Side-chain substitutions in a minibinder against a DUF159 family protein

The target was a DUF159 family protein from Novosphingobium.

Target sequence: MSLAYVLDAPAHAIAQALAADANGDVWTGGAVNPGGYAPVVVRGRDGRRRLVPRQWGVPPPPRGQHVVTTVRNVESPFWIGTLRHPEMRCLVPATHFRAGGARRWWRSPDAPIMAFAGIWRDSEVPSFAILTVGVDALSGPANPPASVPLLLTAPQQARWLAQGWKEVDTLVQALHPDRIMPLGD

Starting binder sequence: MTLKELLDDIMKRVKALKKKVNADPAEKALRAHQRDYAKGGLSEDQVFKLAAKVDGLEWRLRKAEDAAAQ

This is the structural model for those sequences.
Amino acid sequence: MSLAYVLDAPAHAIAQALAADANGDVWTGGAVNPGGYAPVVVRGRDGRRRLVPRQWGVPPPPRGQHVVTTVRNVESPFWIGTLRHPEMRCLVPATHFRAGGARRWWRSPDAPIMAFAGIWRDSEVPSFAILTVGVDALSGPANPPASVPLLLTAPQQARWLAQGWKEVDTLVQALHPDRIMPLGD
Amino acid sequence: MTLKELLDDIMKRVKALKKKVNADPAEKALRAHQRDYAKGGLSEDQVFKLAAKVDGLEWRLRKAEDAAAQ
Repeated sequence: MSLAYVLDAPAHAIAQALAADANGDVWTGGAVNPGGYAPVVVRGRDGRRRLVPRQWGVPPPPRGQHVVTTVRNVESPFWIGTLRHPEMRCLVPATHFRAGGARRWWRSPDAPIMAFAGIWRDSEVPSFAILTVGVDALSGPANPPASVPLLLTAPQQARWLAQGWKEVDTLVQALHPDRIMPLGD
Repeated sequence: MTLKELLDDIMKRVKALKKKVNADPAEKALRAHQRDYAKGGLSEDQVFKLAAKVDGLEWRLRKAEDAAAQ
């Protein structure tokens, strides 16, 4: 079952949680599906974060038939040119996500609004994709999902939006299992 | 902010862009959506799509202005 997420919070709450300006955003909450529109956070040249709408799913490579919603390999030629530019990175806010099965929903025990590491592209309709990683199997729940969004802590969010690729590529690693918990727990 | 208020804001931003860049494709798309809105058929997704396109054009404008100042 592919990644899906929900952002069940209004724009002002998202902006407060991620220290962003929500001026002009009307998001009230809802599920985000591939090809759908959702707010993400970008950092402008003035250093300020803005909540802006993007389409989930970047245009496919020439032989692809579907939008690409996740970044599974940061070394791929398809991604590395975008990843090298901090201005093309974004935070993807979410309240919960589905991974590892049709009914397996997850949330952060640390905060109601998570921030995923993402990138965006200057396509005809600006679009984004979410970085995914494994879960560290050494400790945590039995049968963790094989692939989850890369969750960023507040300090990591600042680094992701501002630092050069050689400084932030170390953030792309298996997630500690304490970072997620089943929805409803 | 209501969906109508967002659409009005988008129109203002497109008009401001026309003073600086070719925004004719975005304005043409916006006028089509305004006709659909008047008929009661404009969806939240359509308005979000327009907002994303305008933000993208504004980003391209900022990039071009930065390149010219170097």

All structures and effects on binding described here were computed, not measured.

The first mutant, D55K, was a far poorer predicted binder than its parent, the starting design. Asp55, on helix 3 of the binder, had formed salt bridges with target Arg50 and Arg54 and rested against target Val52. With lysine there, the binder could not be placed on the target with confidence. The likely cause was the charge reversal, which removed an attraction and set a positive side chain opposite the arginines.

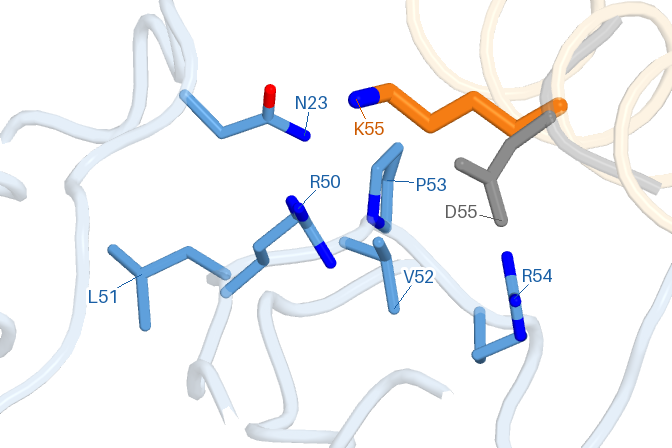
Close-up of D55K near target Arg50, Val52 and Arg54, with the old side chain in gray, the new one in orange and target residues in blue. Throughout, dashed lines are the polar contacts of just the one model drawn; only those that persist from model to model count as bonds in the text.

The triple mutant K49W/D55E/D66W came out behind in the prediction. In the parent, Lys49 lay against target Tyr37 and Val125, Asp55 paired with target Arg50 and Arg54, and Asp66 formed a salt bridge with target Arg45. The mutant gave no reliable model of the complex. Glutamate kept the charge at position 55 but lengthened the side chain, while each tryptophan replaced a charge with a bulky ring, and any of these changes could have been responsible.

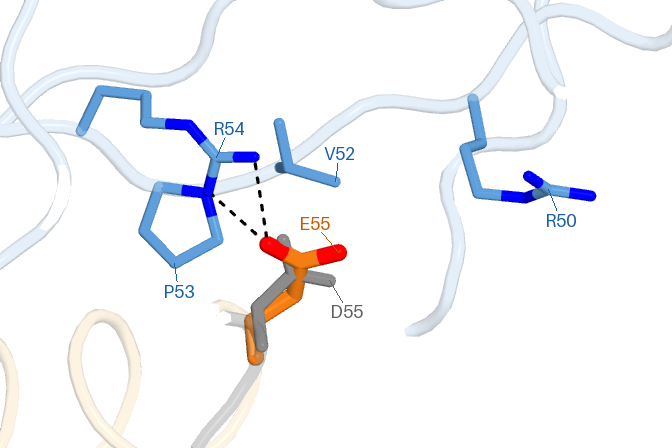
D55E is shown with target Arg50, Val52, Pro53 and Arg54.

With F48L, predicted affinity decreased. The ring of binder Phe48 had lain against target Val26 and Tyr37, and the leucine mutant had no dependable bound arrangement. Leucine is also hydrophobic, but it is smaller and lacks a flat aromatic face, so it may have covered this patch less well among the neighboring residues of the starting design.

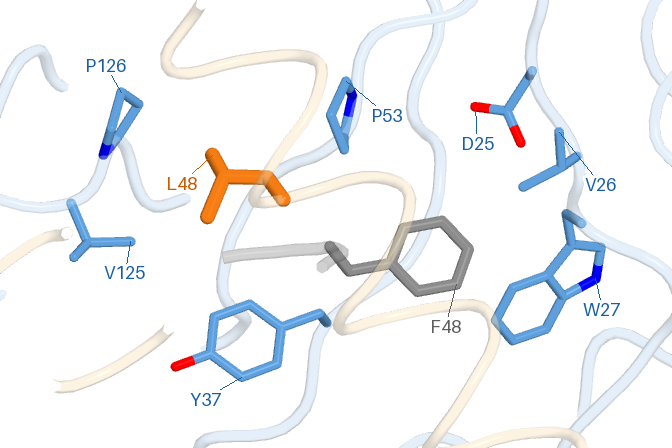
F48L is shown among target residues including Val26, Trp27, Tyr37 and Pro53.

K63W gave a poorer predicted binder. Lys63, toward the end of the binder's third helix, had only grazed target Glu87, and the mutant's position on the target was too uncertain to assign new contacts. Opposite charges attract even without close packing, so the lysine may have contributed more than its light contact suggested. The large indole ring may also have been hard to accommodate.

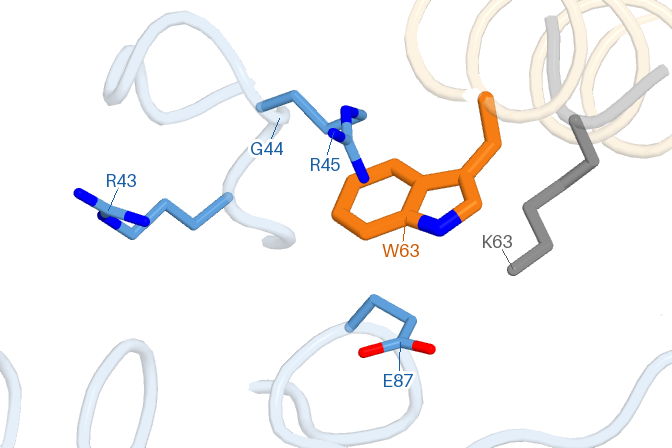
K63W is shown near target Arg43, Arg45 and Glu87.

The mutant L6S/D45Q/F48L came out far ahead in the prediction and became the parent. On helix 1, Leu6 had pressed against target Val26, whereas the smaller Ser6 only brushed target Gly24 and Val26. Binder Gln45 kept the contact that aspartate had made with target Tyr37 and added a hydrogen bond to its backbone; glutamine reaches farther and can donate hydrogen bonds as well as accept them. Binder Leu48 retained target Val26 and Tyr37 and also reached Trp27 and Pro53.

Elsewhere in the binder, Leu3 met target Val26 as Met1 left it, and Glu44 settled against target Val26 and Trp27, suggesting that this end of the interface had shifted. Since F48L alone had been unfavorable, its effect may have depended on its companions, and no single substitution could be credited with the gain.

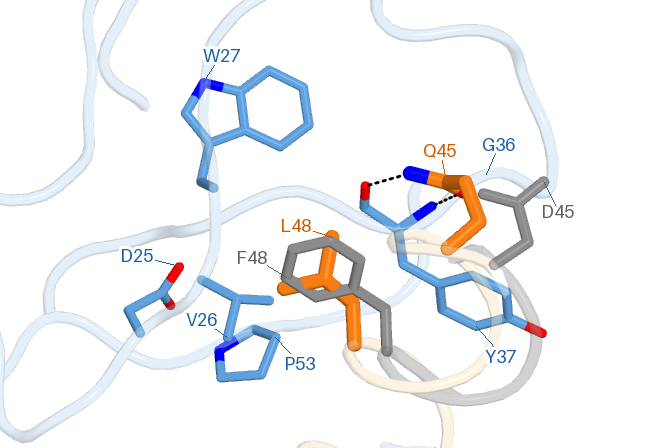
F48L and D45Q are shown with target Val26, Trp27, Gly36, Tyr37 and Pro53.

Predicted affinity increased with K53I, which was carried forward. Both the old and the new side chain on helix 3 touched target Val125, although binder Lys49 lost its own contact with that valine. Isoleucine offers a compact, branched hydrocarbon surface, which probably suited a nonpolar partner better than the flexible, charged lysine had.

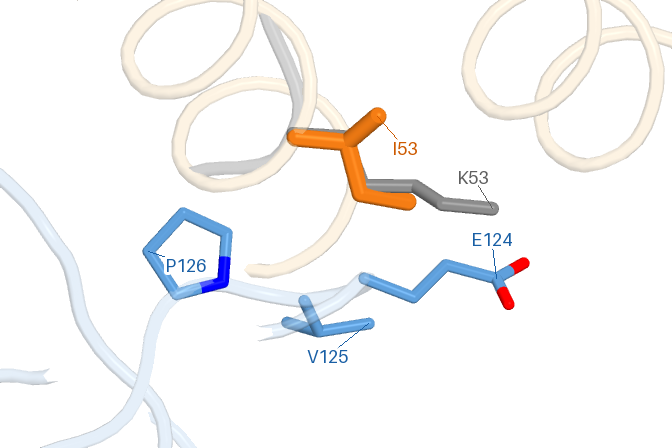
K53I is shown beside target Glu124, Val125 and Pro126.

E44R/A52L/I53V was a far poorer predicted binder than the parent. Binder Glu44 had lain along target Val26, Trp27 and Thr28, hydrogen bonding to the threonine's side chain and backbone. Arg44 bonded to the backbone of target Val26 instead and no longer reached Trp27. Binder Ala52 had touched only target Pro53, but Leu52 also met Tyr37, Arg54, Val125 and Pro126, while the shorter binder Val53 lost its hold on target Val125. Binder Gln45 and Leu48 both parted from target Tyr37, and a new hydrogen bond from binder Arg60 to the backbone of target Ser123 evidently did not compensate. Leu52 may have displaced its neighbors, though the three effects could not be separated.

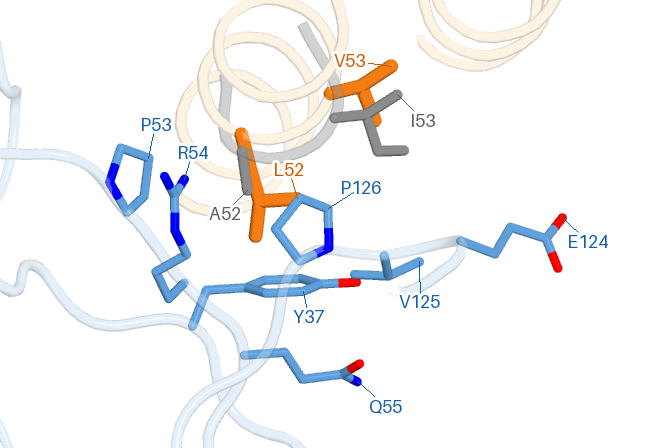
A52L and I53V are shown with target residues including Tyr37, Pro53, Val125 and Pro126.

For M11K/A29S/I53K, predicted affinity decreased. Binder positions 11 and 29, on helices 1 and 2, had no persistent contact with the target before or after substitution. Lys53 still touched target Val125, and binder Asp66 gained packing against target Arg45. The simplest reading was that restoring lysine undid the benefit of Ile53, although the other two substitutions could have acted indirectly.

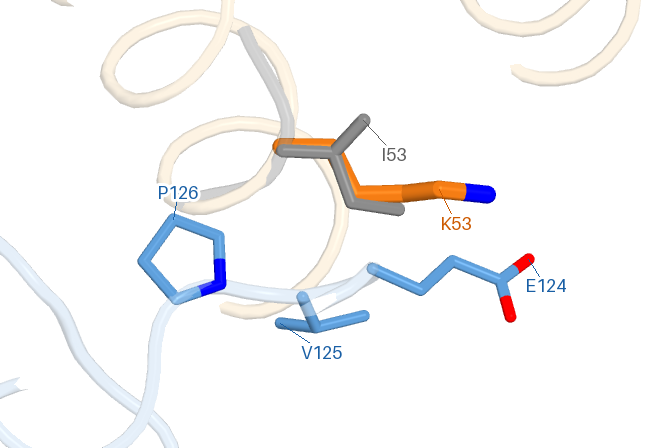
I53K is shown next to target Glu124, Val125 and Pro126.

M11E/D36E/V47L came out about level with the parent in the prediction and was not kept. Binder positions 11 and 36 made no lasting target contact in either form, and Leu47 lay against target Val26 as Val47 had. Binder Asp66 gained packing against target Arg45, while binder Leu3 and Ala51 lost their contacts with target Val26 and Pro53, respectively. Such a result could reflect either neutral substitutions or opposing effects that canceled.

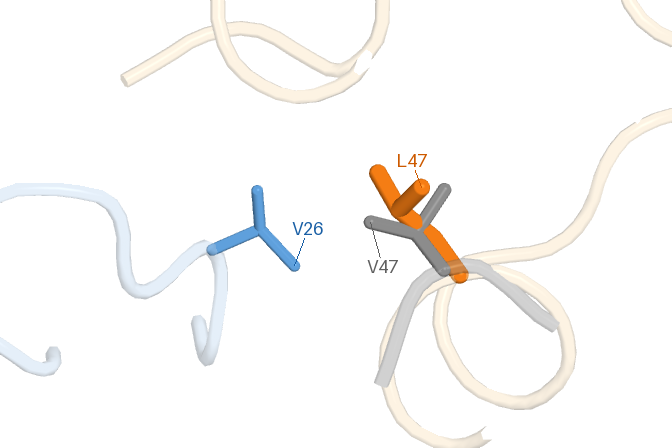
V47L is shown with target Val26.

M11E alone was a better predicted binder and became the parent. Neither methionine nor glutamate at this helix 1 position engaged the target steadily, so the contacts did not explain the gain. An effect on the binder's own helices or its overall charge was possible. The comparison also suggested that D36E, V47L or both had offset the benefit in the preceding mutant.

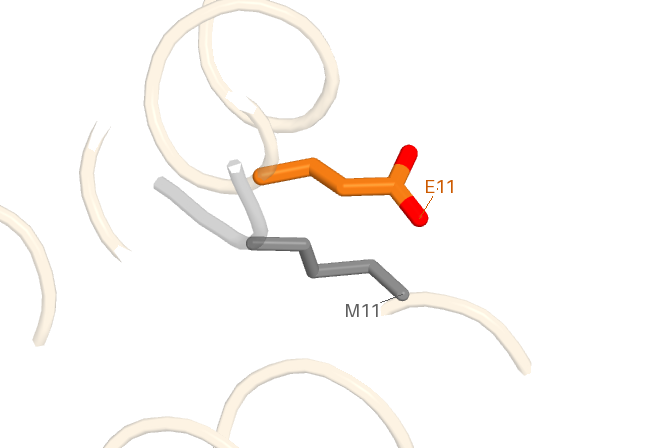
M11E is shown with no target residue close enough to be drawn.

With S6R/E44L/L48F, predicted affinity decreased sharply. Where binder Ser6 had made only glancing contact, Arg6 lay against target Gly24 and Val26 and hydrogen bonded to the backbone of target Asn23 and Gly24. Binder Leu44 kept none of the glutamate's contacts with the target loop from Val26 to Thr28. Binder Phe48 retained target Val26, Trp27 and Tyr37 but missed Pro53, and binder Leu3 and Val47 both came away from target Val26. The larger residues at positions 6 and 48 may have disturbed the fit around that valine, but the loss could not be assigned to one substitution.

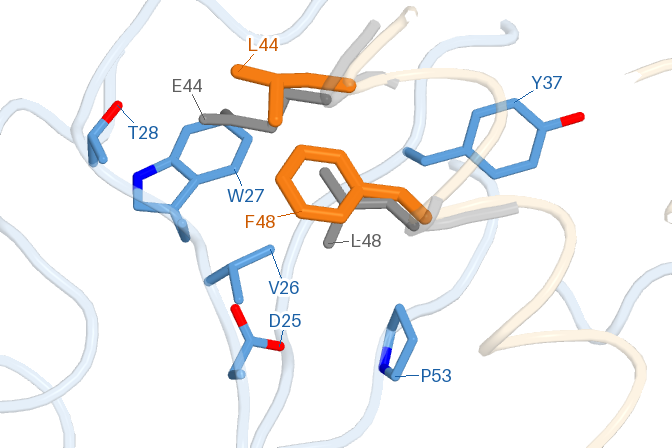
L48F and E44L are shown with target Val26, Trp27, Thr28, Tyr37 and Pro53.

The single mutant S6H came out behind in the prediction. Histidine packed against target Asp25 and Val26, making fuller contact than serine had, but binder Leu3 lost target Val26 and the distant binder Lys63 lost its packing with target Glu87. Together with the leucine and arginine variants, this suggested that a small residue at position 6 left room for Leu3 to reach the target.

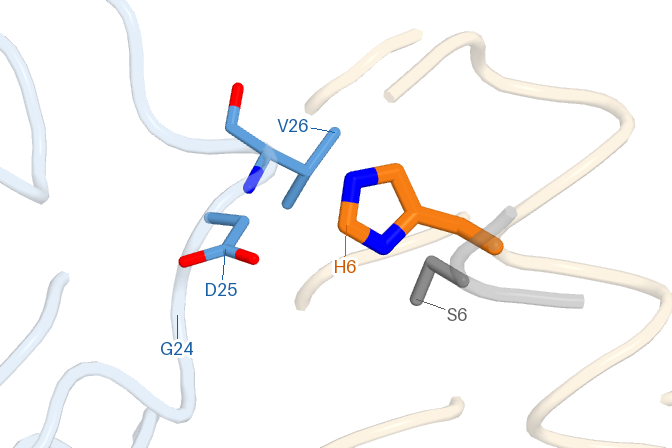
S6H is shown beside target Gly24, Asp25 and Val26.

A52L on its own made a poorer predicted binder. In place of alanine's contact with target Pro53 alone, leucine spread across target Tyr37, Pro53, Arg54, Gln55, Val125 and Pro126. Meanwhile binder Ile53 separated from target Val125, binder Arg60 lost its hydrogen bond to the backbone of target Asp122, and binder Lys63 no longer rested on target Glu87. The leucine probably acted as a wedge, gaining contacts for itself while holding other parts of helix 3 away.

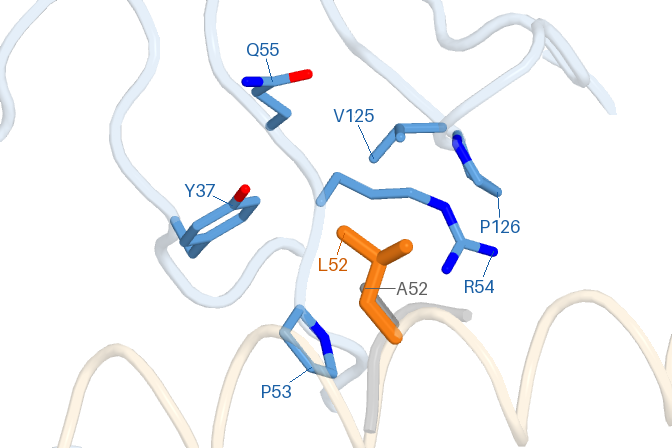
A52L is shown among target Tyr37, Pro53, Arg54, Gln55, Val125 and Pro126.

Predicted affinity was essentially unchanged by E44T, and the parent was retained. Binder Thr44 touched only target Val26, giving up the glutamate's packing against target Trp27 and Thr28 and its hydrogen bonds to Thr28. Those interactions apparently contributed little on balance, as can happen when polar groups bond about as well to water as to each other.

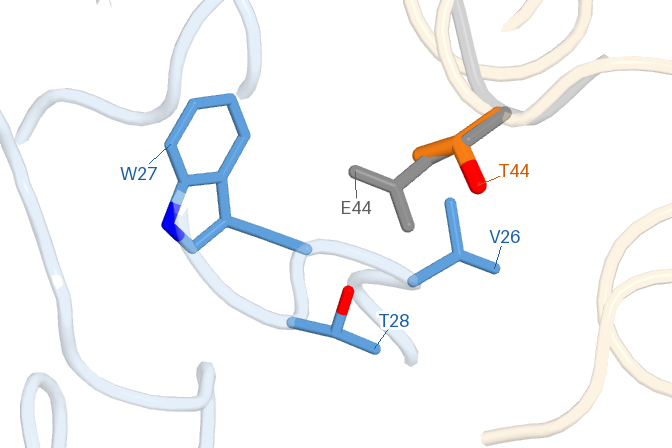
E44T is shown with target Val26, Trp27 and Thr28.

G56Y came out far behind the parent in the prediction. Gly56, within helix 3, had only skimmed target Pro126. Tyrosine lay against target Trp120, Asp122 and Pro126, and binder Ala52 also reached that proline, but binder Arg60 lost its salt bridge, backbone hydrogen bond and packing with target Asp122. Although replacing glycine often stabilizes a helix, this large ring seemed to take the space that the arginine needed to reach its partner.

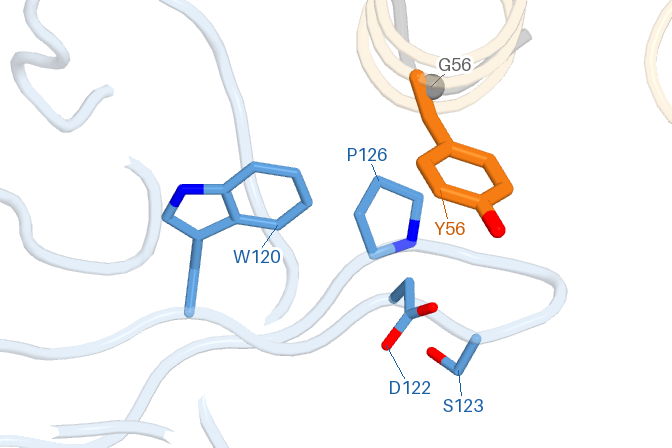
G56Y is shown with target Trp120, Asp122, Ser123 and Pro126.

M1Q was neither a better nor a poorer predicted binder and was not adopted. At the binder's amino terminus, glutamine touched target Gly24 just as methionine had. A glycine offers only backbone to pack against, which may be why exchanging a nonpolar side chain for a polar one of similar length mattered little.

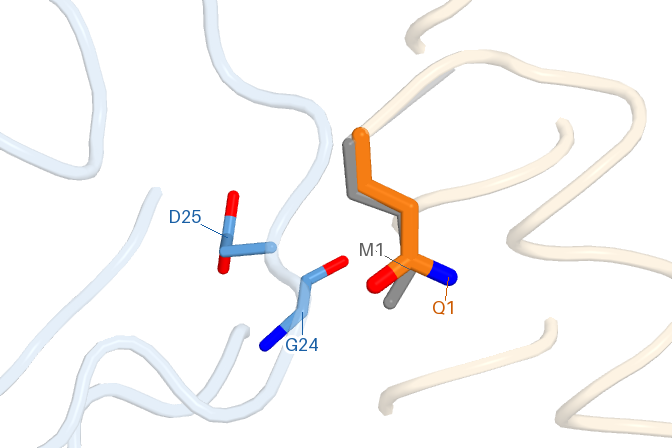
M1Q is shown near target Gly24 and Asp25.

The best design overall carried L6S/M11E/D45Q/F48L/K53I. It was a far better predicted binder than the starting design, and its interface was modelled with confidence.

Final binder sequence: MTLKESLDDIEKRVKALKKKVNADPAEKALRAHQRDYAKGGLSEQQVLKLAAIVDGLEWRLRKAEDAAAQ

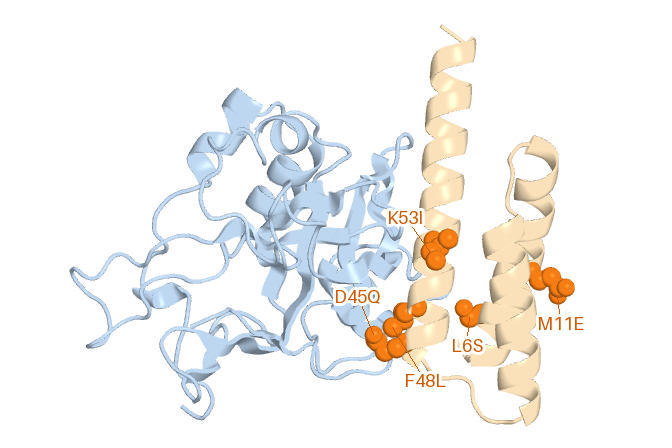
The whole final complex is shown with the target in pale blue, the binder in pale orange and the side chains that differ from the start as orange spheres.

Taken together, the predictions favored a binder that laid helix 3 across the target, with mainly nonpolar packing along its first half. Binder Leu48 covered target Val26, Trp27, Tyr37 and Pro53, supported at that valine by binder Leu3 and Val47. This leucine was favored only in company with a small Ser6 and with Gln45, which hydrogen bonded to the backbone of target Tyr37. Isoleucine was preferred to lysine at binder position 53, opposite target Val125, and glutamate was preferred to methionine at position 11 for reasons the contacts did not reveal. Binder positions 1 and 44 tolerated glutamine and threonine, respectively.

Farther along the helix, the predictions favored complementary charges: binder Asp55 and Asp66 faced target Arg54 and Arg45, and binder Arg60 and Lys63 faced target Asp122 and Glu87. Among them, binder Trp59, which was never varied, rested on target Met88, Trp120 and Asp122. The predictions disfavored a positive charge at binder position 55, tryptophan at 63, and bulky side chains at 6, 52 and 56, where added local contact came at the expense of interactions elsewhere in the interface.